Q: The target is a DUF1858 domain-containing protein.

Target sequence: MKNTITKDMTFGELVQKYPTAAQVLALYGLHCIGCHIGIYETIEQGSKAHGLTDTQIKEMLEKLNQAV

Starting nanobody, numbered sequentially along its chain: DVQLVESGGGLVQPGGSLRLSCAASGRIDSNTVLGWFRQAPGKEREFVVAILQIGVTRDAVSLEGRFTISRDNAKNTVYLQINSLRPEDTAVYYCASIDISEFARSIRRGPADYWGQGTLVTVSS

A model of the two together, with the target as the first chain:
């Protein structure tokens, strides 16, 4: 199981390092990094602020790690 | 413009399986989400599963993994494998095309950029 992307990574780090991550984030409603999703927020912090549950965040992280 | 044509619906017994197909044509690119929604009699259309051109999928949690989507990018065709069918799965299944930036709104409120005509799946009770 890949564990390259974790909930403690920031959105800025994520999309800079893995450009395809933006598509996965958009699939979960997180499609405007730097607009209404802070680039300095962790994946966990920003996802919870946008209404994702812990289960959805876990699912999204799995999809992110599959895409990289 | 995108055109979507579903096929594969029919009458099945509980516990059975079906494979639905959706042939998409027109402007399909990496920002296009292809997916399936369904509408049971007397109910609102609901999200089932979707797939990106890169192969990443998202499914409705309530369906317990019984629905598997795949796509053939060369043919712009998506497939929905429905397993362990139950009477409550009886519905018209619609293929949909959604711009990725609108996807999260679409699964909450139902609108998509383009819809197929739908294919009926009936599970006997």
């Amino acid at each position: 199981m890949k564990n390259t992307i974790t909930k403690d990574m920031t959105f800025g780090e994520l999309v800079q390092k893995y450009p395809t991550a933006a598509q996965v984030l958009a699939l979960y409603g997180l499609h405007c990094i730097g607009c209404h999703i802070g680039i300095y927020e962790t994946i966990e912090q920003g996802s919870k602020a946008h209404g994702l549950t812990d289960t959805q965040i876990k699912e999204m992280l799995e999809k992110l790690n599959q895409a990289v | 413009d995108v055109q979507l044509v579903e096929s594969g619906g029919g009458l099945v017994q509980p516990g059975g399986s079906l494979r639905l197909s959706c042939a998409a044509s027109g402007r399909i690119d990496s920002n296009t989400v292809l997916g399936w929604f369904r509408q049971a009699p007397g109910k609102e259309r609901e999200f089932v599963v979707a797939i990106l051109q890169i192969g990443v999928t998202r499914d409705a949690v309530s369906l317990e993994g019984r629905f598997t989507i795949s796509r053939d990018n060369a043919k712009n065709t998506v497939y929905l494998q429905i397993n362990s069918l139950r009477p409550e799965d009886t519905a018209v299944y619609y293929c949909a095309s959604i711009d990725i930036s609108e996807f999260a709104r679409s699964i909450r409120r139902g609108p998509a950029d383009y819809w197929g005509q739908g294919t009926l799946v009936t599970v006997s009770s």

A: All the structures and binding effects here are computed, and only experiments could confirm them.

Q: The first variant has valine in place of Leu52, a CDR2 residue resting against the target's Gln23 and Leu27. Would the binder hold on more firmly?

A: Yes, more firmly, by prediction. Val52 keeps both contacts. The binder's Gln53 and Ile54 gain backbone hydrogen bonds to target Gln23, and Ile54 meets target Thr20, though binder Thr57 loses one hydrogen bond to target Lys63. The shorter side chain probably lets the loop settle closer. This variant becomes the parent.

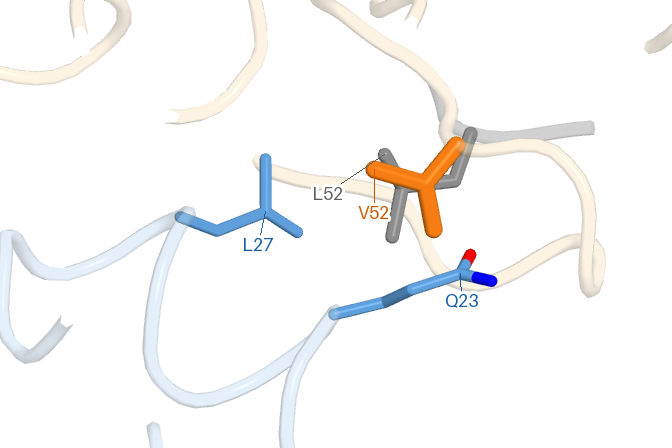
Valine in place of Leu52 beside target Gln23 and Leu27, with the old side chain gray, the new one orange and target residues blue. Dashes in these pictures mark polar contacts in a single prediction; some don't hold up in repeat predictions, and the text doesn't count them.

Q: Next, leucine replaces both Arg58 in CDR2 and Phe103 in CDR3. Arg58 lies against target Leu27 and Tyr28 and hydrogen-bonds to the Leu27 backbone; Phe103 also touches Leu27. How does predicted affinity change?

A: Predicted affinity falls sharply, and no reliable pose emerges. Leucine cannot make arginine's side-chain hydrogen bond and offers less surface than phenylalanine, so either edit could be responsible.

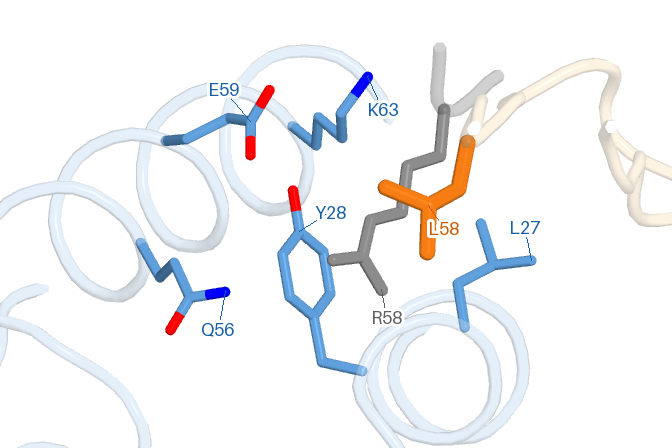
Leucine in place of Arg58, near target Leu27, Tyr28 and Lys63.

Q: Take threonine in place of Ser101 and valine in place of Ala104, both in CDR3. Ser101 touches target His31, while Ala104 grazes target Tyr28 and Gly29. Is this variant a weaker or stronger partner?

A: Weaker, the prediction suggests. The binder shifts, neither new residue makes a lasting contact, and its Phe103 leaves target Leu27, despite gains elsewhere. These branched side chains may fit poorly where small ones sit.

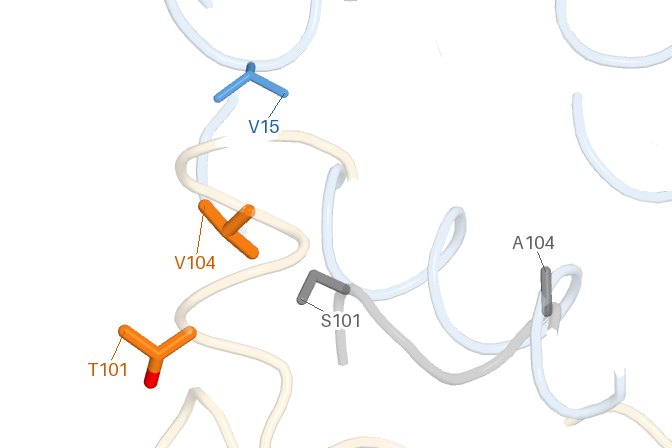
Threonine and valine in place of Ser101 and Ala104, with target Val15 and the old binder laid onto the new pose.

Q: Now isoleucine replaces Val33 in CDR1, which brushes target Leu27, and glycine replaces Ile54, which contacts target Thr20 and Gln23. Does this variant bind less or more avidly than the parent?

A: Far less avidly, as modelled, with no convincing placement on the target. Glycine removes the packing side chain and may loosen the backbone that bonds to Gln23, although the Val33 edit could contribute.

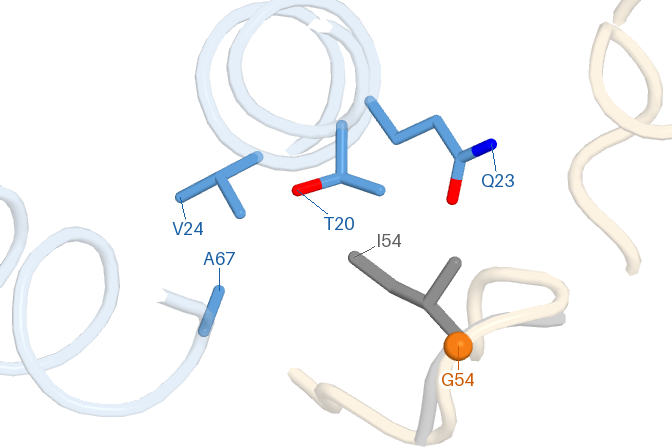
Glycine in place of Ile54, near target Thr20, Gln23 and Val24.

Q: Phenylalanine replaces Arg58, on target Leu27 and Tyr28, and glycine replaces Ser101, on target His31. True or false: this variant binds less tightly than the parent.

A: True, predicted binding is much weaker, and the pose is uncertain. The ring cannot supply arginine's hydrogen bond, and glycine may make CDR3 floppier.

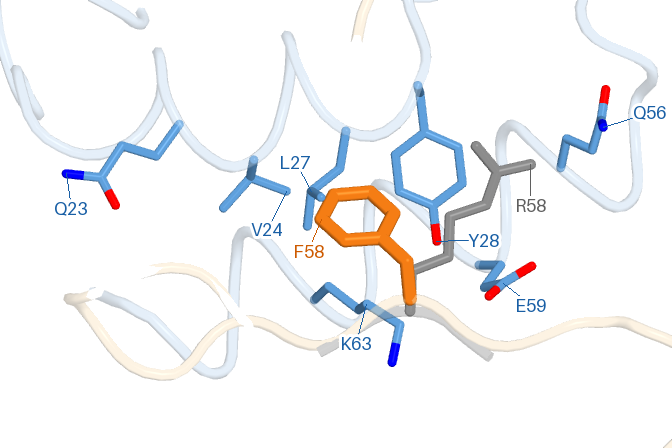
Phenylalanine in place of Arg58 near target Leu27 and Tyr28, with the variant laid onto the parent's pose.

Q: Phenylalanine in place of Arg58 now comes with threonine in place of Ala104, which skims target Tyr28 and Gly29. How does that alter recognition?

A: Predicted recognition worsens greatly, with no dependable pose to inspect. The missing hydrogen bond to target Leu27 is again a suspect, as is added bulk at binder position 104.

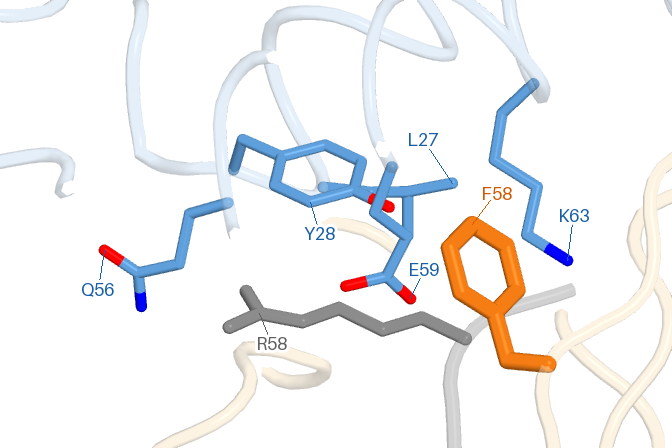
Phenylalanine in place of Arg58, near target Leu27, Tyr28 and Glu59.

Q: With only tyrosine in place of Phe103, whose ring leans on target Leu27, would the binder hold on more firmly?

A: No, less firmly, by prediction. The pose moves, and Tyr103 meets target His31, which binder Ser101 no longer touches; binder Val56 picks up target Leu27. The only chemical difference is a hydroxyl, which plausibly sits badly against that nonpolar leucine.

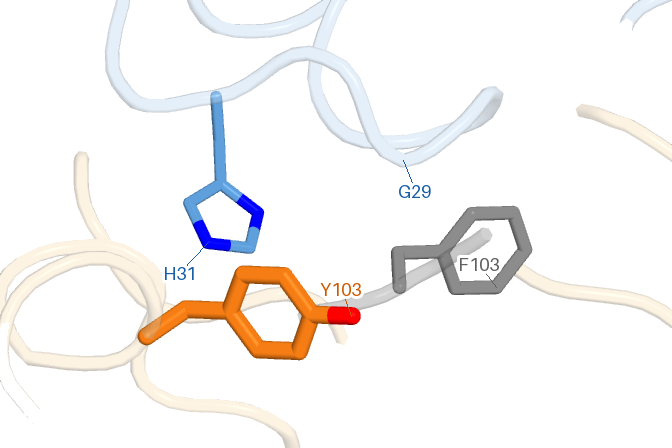
Tyrosine in place of Phe103 near target Gly29 and His31, with the old binder laid onto the new pose.

Q: Describe the change in predicted affinity with phenylalanine in place of Arg58 and asparagine in place of Ile100, a CDR3 residue touching target Gln23 and Ala26.

A: Predicted affinity falls. In a shifted pose, Phe58 lies against target Leu27, Tyr28 and Lys63, but Asn100 finds no stable partner. New contacts form elsewhere, yet both CDR2 backbone hydrogen bonds to target Gln23 disappear. Those losses, with isoleucine's nonpolar packing, probably outweigh the gains.

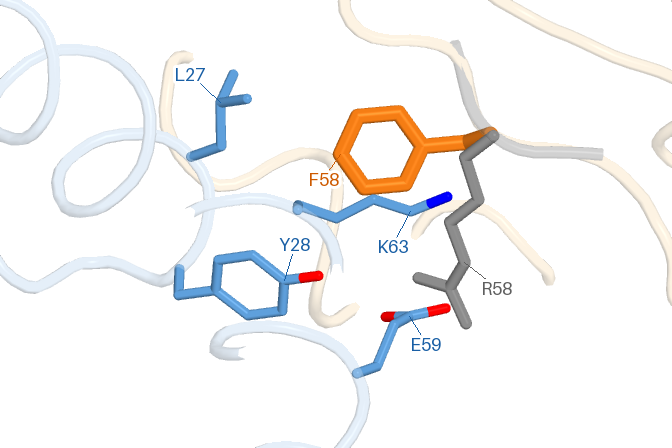
Phenylalanine in place of Arg58 near target Leu27, Tyr28 and Lys63, with the old binder laid onto the new pose.

Q: Leucine replaces Ile100, on target Gln23 and Ala26, and tyrosine replaces Phe103, on target Leu27. Is this a weaker or stronger partner?

A: Weaker, it appears from the prediction. The binder moves; Leu100 keeps isoleucine's contacts and adds target His31, but binder Ser101 loses His31 and Tyr103 has no consistent contact. Since tyrosine alone is also unfavorable, it is the likelier cause.

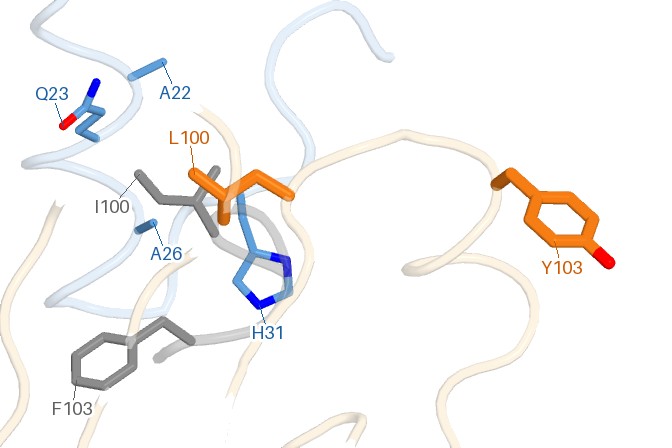
Leucine and tyrosine in place of Ile100 and Phe103 near target Gln23, Ala26 and His31, with the old binder laid onto the new pose.

Q: Consider isoleucine in place of Val52, on target Gln23 and Leu27, with lysine in place of Arg58, on target Leu27 and Tyr28. Does it bind less or more avidly?

A: Less avidly, as computed, and without a trustworthy pose. Lysine keeps the positive charge but lacks arginine's flat, hydrogen-bonding tip, while isoleucine restores bulk at position 52. Either might matter.

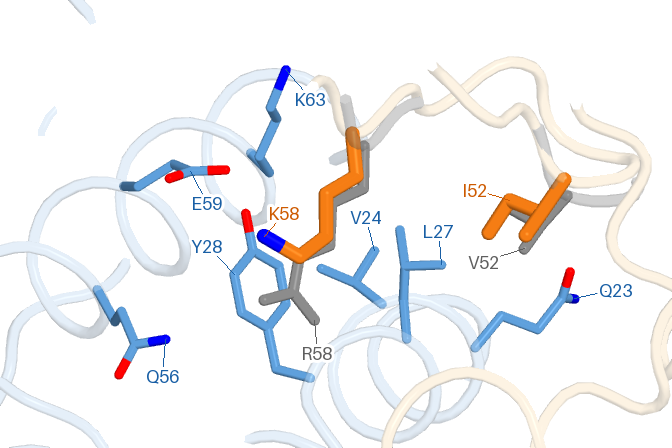
Isoleucine and lysine in place of Val52 and Arg58, near target Gln23, Leu27 and Tyr28.

Q: Glutamate replaces Ser30 in CDR1, which just reaches target Gln23, and histidine replaces Ser101, on target His31. True or false: this variant binds less tightly than the parent.

A: False; it is predicted to bind more tightly. Glu30 still only grazes Gln23 and His101 has no steady partner, so their own contacts don't explain it. The benefit may be indirect: binder Val56 gains target Leu27, and binder Ala104 gains target Ala26 and Gly29. Both edits join Val52 in the new parent.

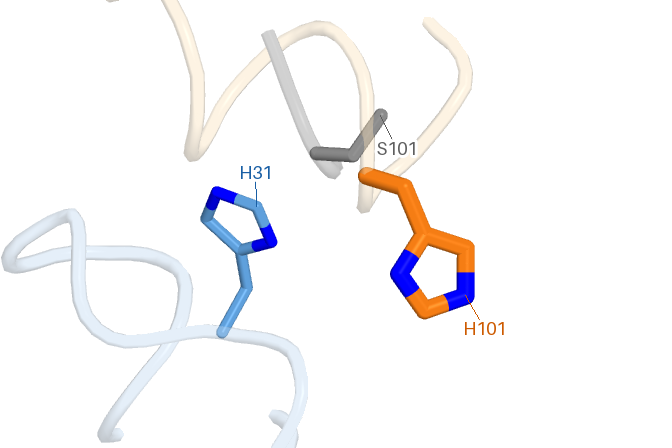
Histidine in place of Ser101, with target His31.

Q: Serine returns in place of His101, and histidine replaces Pro111, also in CDR3. Neither old residue consistently touches the target. How does recognition change?

A: Predicted recognition is essentially unchanged. Ser101 makes a backbone hydrogen bond to target His31, His111 makes no lasting contact, and binder Ala104 loses target Ala26, Gly29 and His31. Gain and loss may cancel. The parent keeps His101 and Pro111.

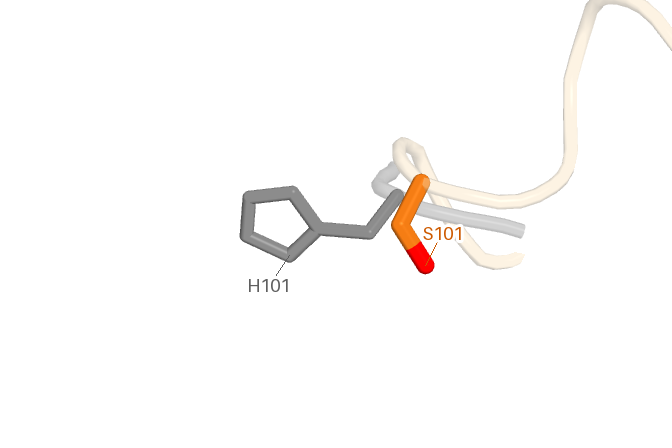
Serine in place of His101, with no target residue close enough to draw.

Q: Suppose phenylalanine replaces Ile100, on target Gln23 and Ala26, and methionine replaces Phe103, on target Leu27. Would the binder hold on more firmly?

A: Yes, the predicted hold is firmer. The pose shifts, setting Phe100 against target Leu27 and Tyr28, while Met103 has no persistent contact. The binder's Glu30, Val33 and His101 gain target Gln23, Ala26 and Gly29 respectively, though its Val52 and Gln53 lose their contacts with Gln23. Binder Asp59 also moves away from the like-charged target Glu59. The new ring may take over Phe103's role, with less charge repulsion, but neither edit can be credited alone. Both enter the parent.

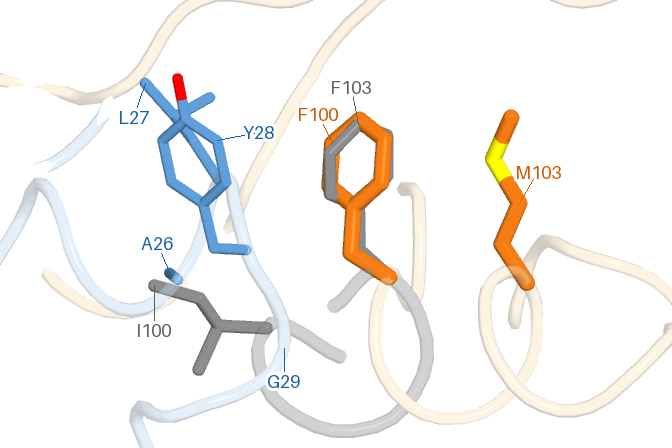
Phenylalanine and methionine in place of Ile100 and Phe103 near target Leu27 and Tyr28, with the old binder laid onto the new pose.

Q: What happens to predicted affinity with leucine back in place of Val52, which now rests on target Leu27 alone?

A: Predicted affinity falls steeply, and no clear pose remains. This single edit agrees with the first variant: valine is favored over leucine in both settings, probably because space beside Leu27 is tight.

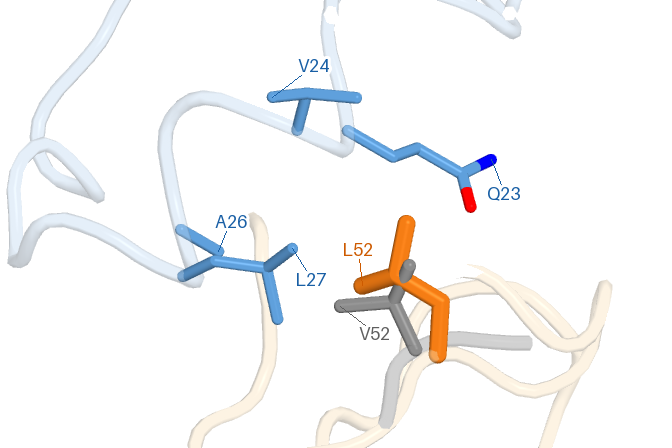
Leucine in place of Val52, near target Gln23, Val24 and Leu27.

Q: Threonine replaces Val52, on target Leu27, and methionine replaces Arg58, still on target Leu27 and Tyr28. Is that a weaker or stronger partner?

A: Much weaker, by prediction, with its placement unresolved. Threonine has valine's shape but brings a hydroxyl to a nonpolar contact, and methionine offers length without arginine's hydrogen bond. Both could hurt.

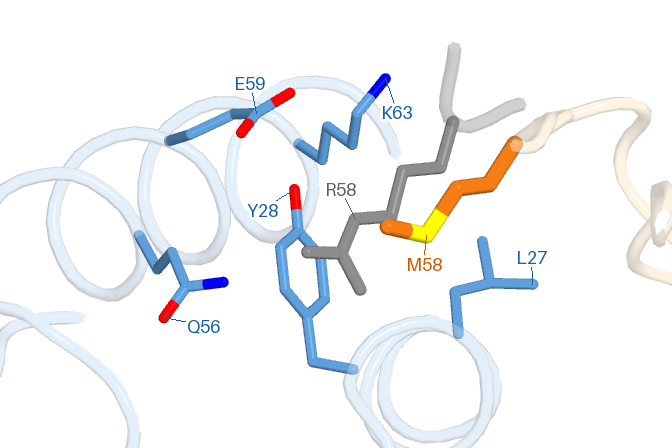
Methionine in place of Arg58, near target Leu27, Tyr28 and Glu59.

Q: Now tryptophan replaces the binder's Asn31, a CDR1 residue lightly touching target Ala26, and valine replaces Arg58, which bonds to the target's Leu27 backbone. Is binding less or more avid?

A: Far less avid, as modelled. Trp31 reaches target Ala22, Gln23 and His31, and Val58 touches target Leu27, Tyr28 and Lys63. However, arginine's hydrogen bond is gone, and binder His101 loses target Gly29 and His36. The added packing apparently cannot compensate.

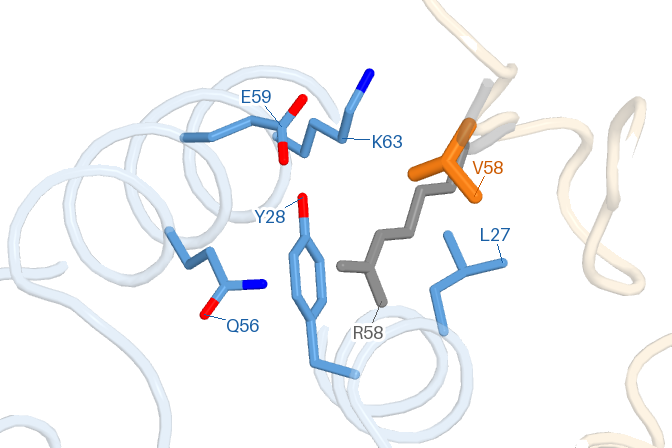
Valine in place of Arg58, near target Leu27, Tyr28 and Lys63.

Q: In CDR2, tyrosine replaces Ile51, which brushes target Leu27, and leucine replaces Val56, which sits against target Val24, Leu27 and Lys63. True or false: this variant binds less tightly than the parent.

A: True, it is expected to bind far less tightly. There is no reliable pose to show why, but both edits add bulk and may crowd the loop against the target.

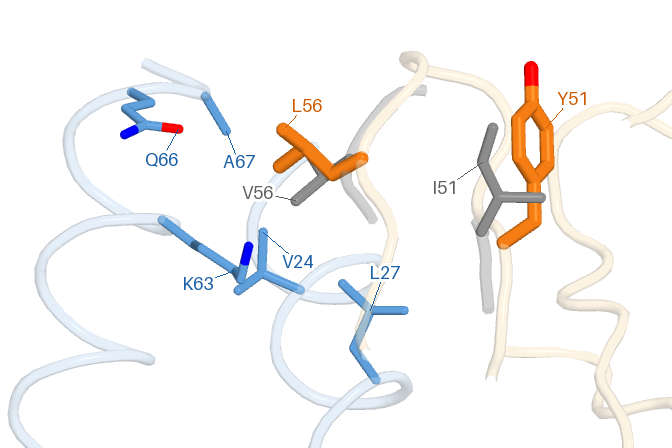
Tyrosine and leucine in place of Ile51 and Val56, near target Val24, Leu27 and Lys63.

Q: Which design comes out best overall?

A: The current parent, carrying Glu30, Val52, Phe100, His101 and Met103. Its predicted binding is far better than the starting nanobody's, though confidence in its interface is only moderate.

Final sequence: DVQLVESGGGLVQPGGSLRLSCAASGRIDENTVLGWFRQAPGKEREFVVAIVQIGVTRDAVSLEGRFTISRDNAKNTVYLQINSLRPEDTAVYYCASIDFHEMARSIRRGPADYWGQGTLVTVSS

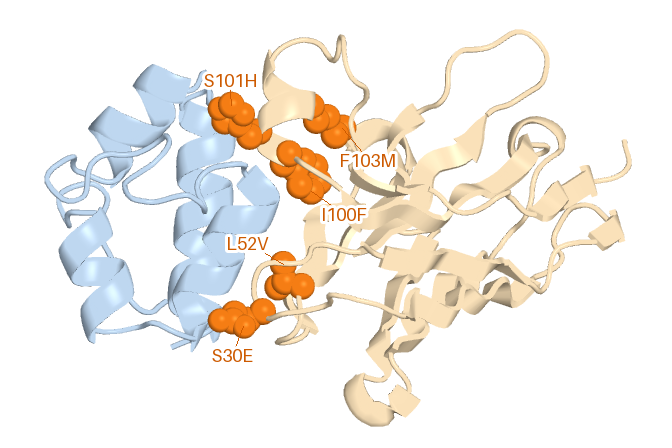
The whole final complex, with the target pale blue, the binder pale orange and side chains that differ from the start as orange spheres.

Q: What does this target want from a binder?

A: The predictions favor snug, largely nonpolar packing around the target's helical Leu27 and Tyr28, secured by hydrogen bonds involving the backbone. In the binder's CDR2, that means compact Val52 on target Leu27, the best-isolated preference, with Ile54 on target Thr20 and Gln23 and Val56 on target Val24, Leu27 and Lys63. Binder Ile54 and Thr57 add backbone hydrogen bonds to Gln23 and Lys63. Binder Arg58 both packs and hydrogen-bonds, and every variant replacing it fares worse, although each also carries another edit.

In CDR3, the predictions favor a nonpolar aromatic ring against target Leu27, supplied in the best design by Phe100 in combination with Met103, while His101 reaches the target's loop residues Gly29 and His36. In CDR1, Glu30 and Val33 add packing on target Gln23 and Ala26.

They disfavor leucine at binder position 52 and, where Phe103 meets Leu27, tyrosine at 103. Less certainly, because the evidence comes from paired edits, they argue against stripping the side chain from binder position 54, making 52 or 100 polar, or enlarging 51, 56 or 104.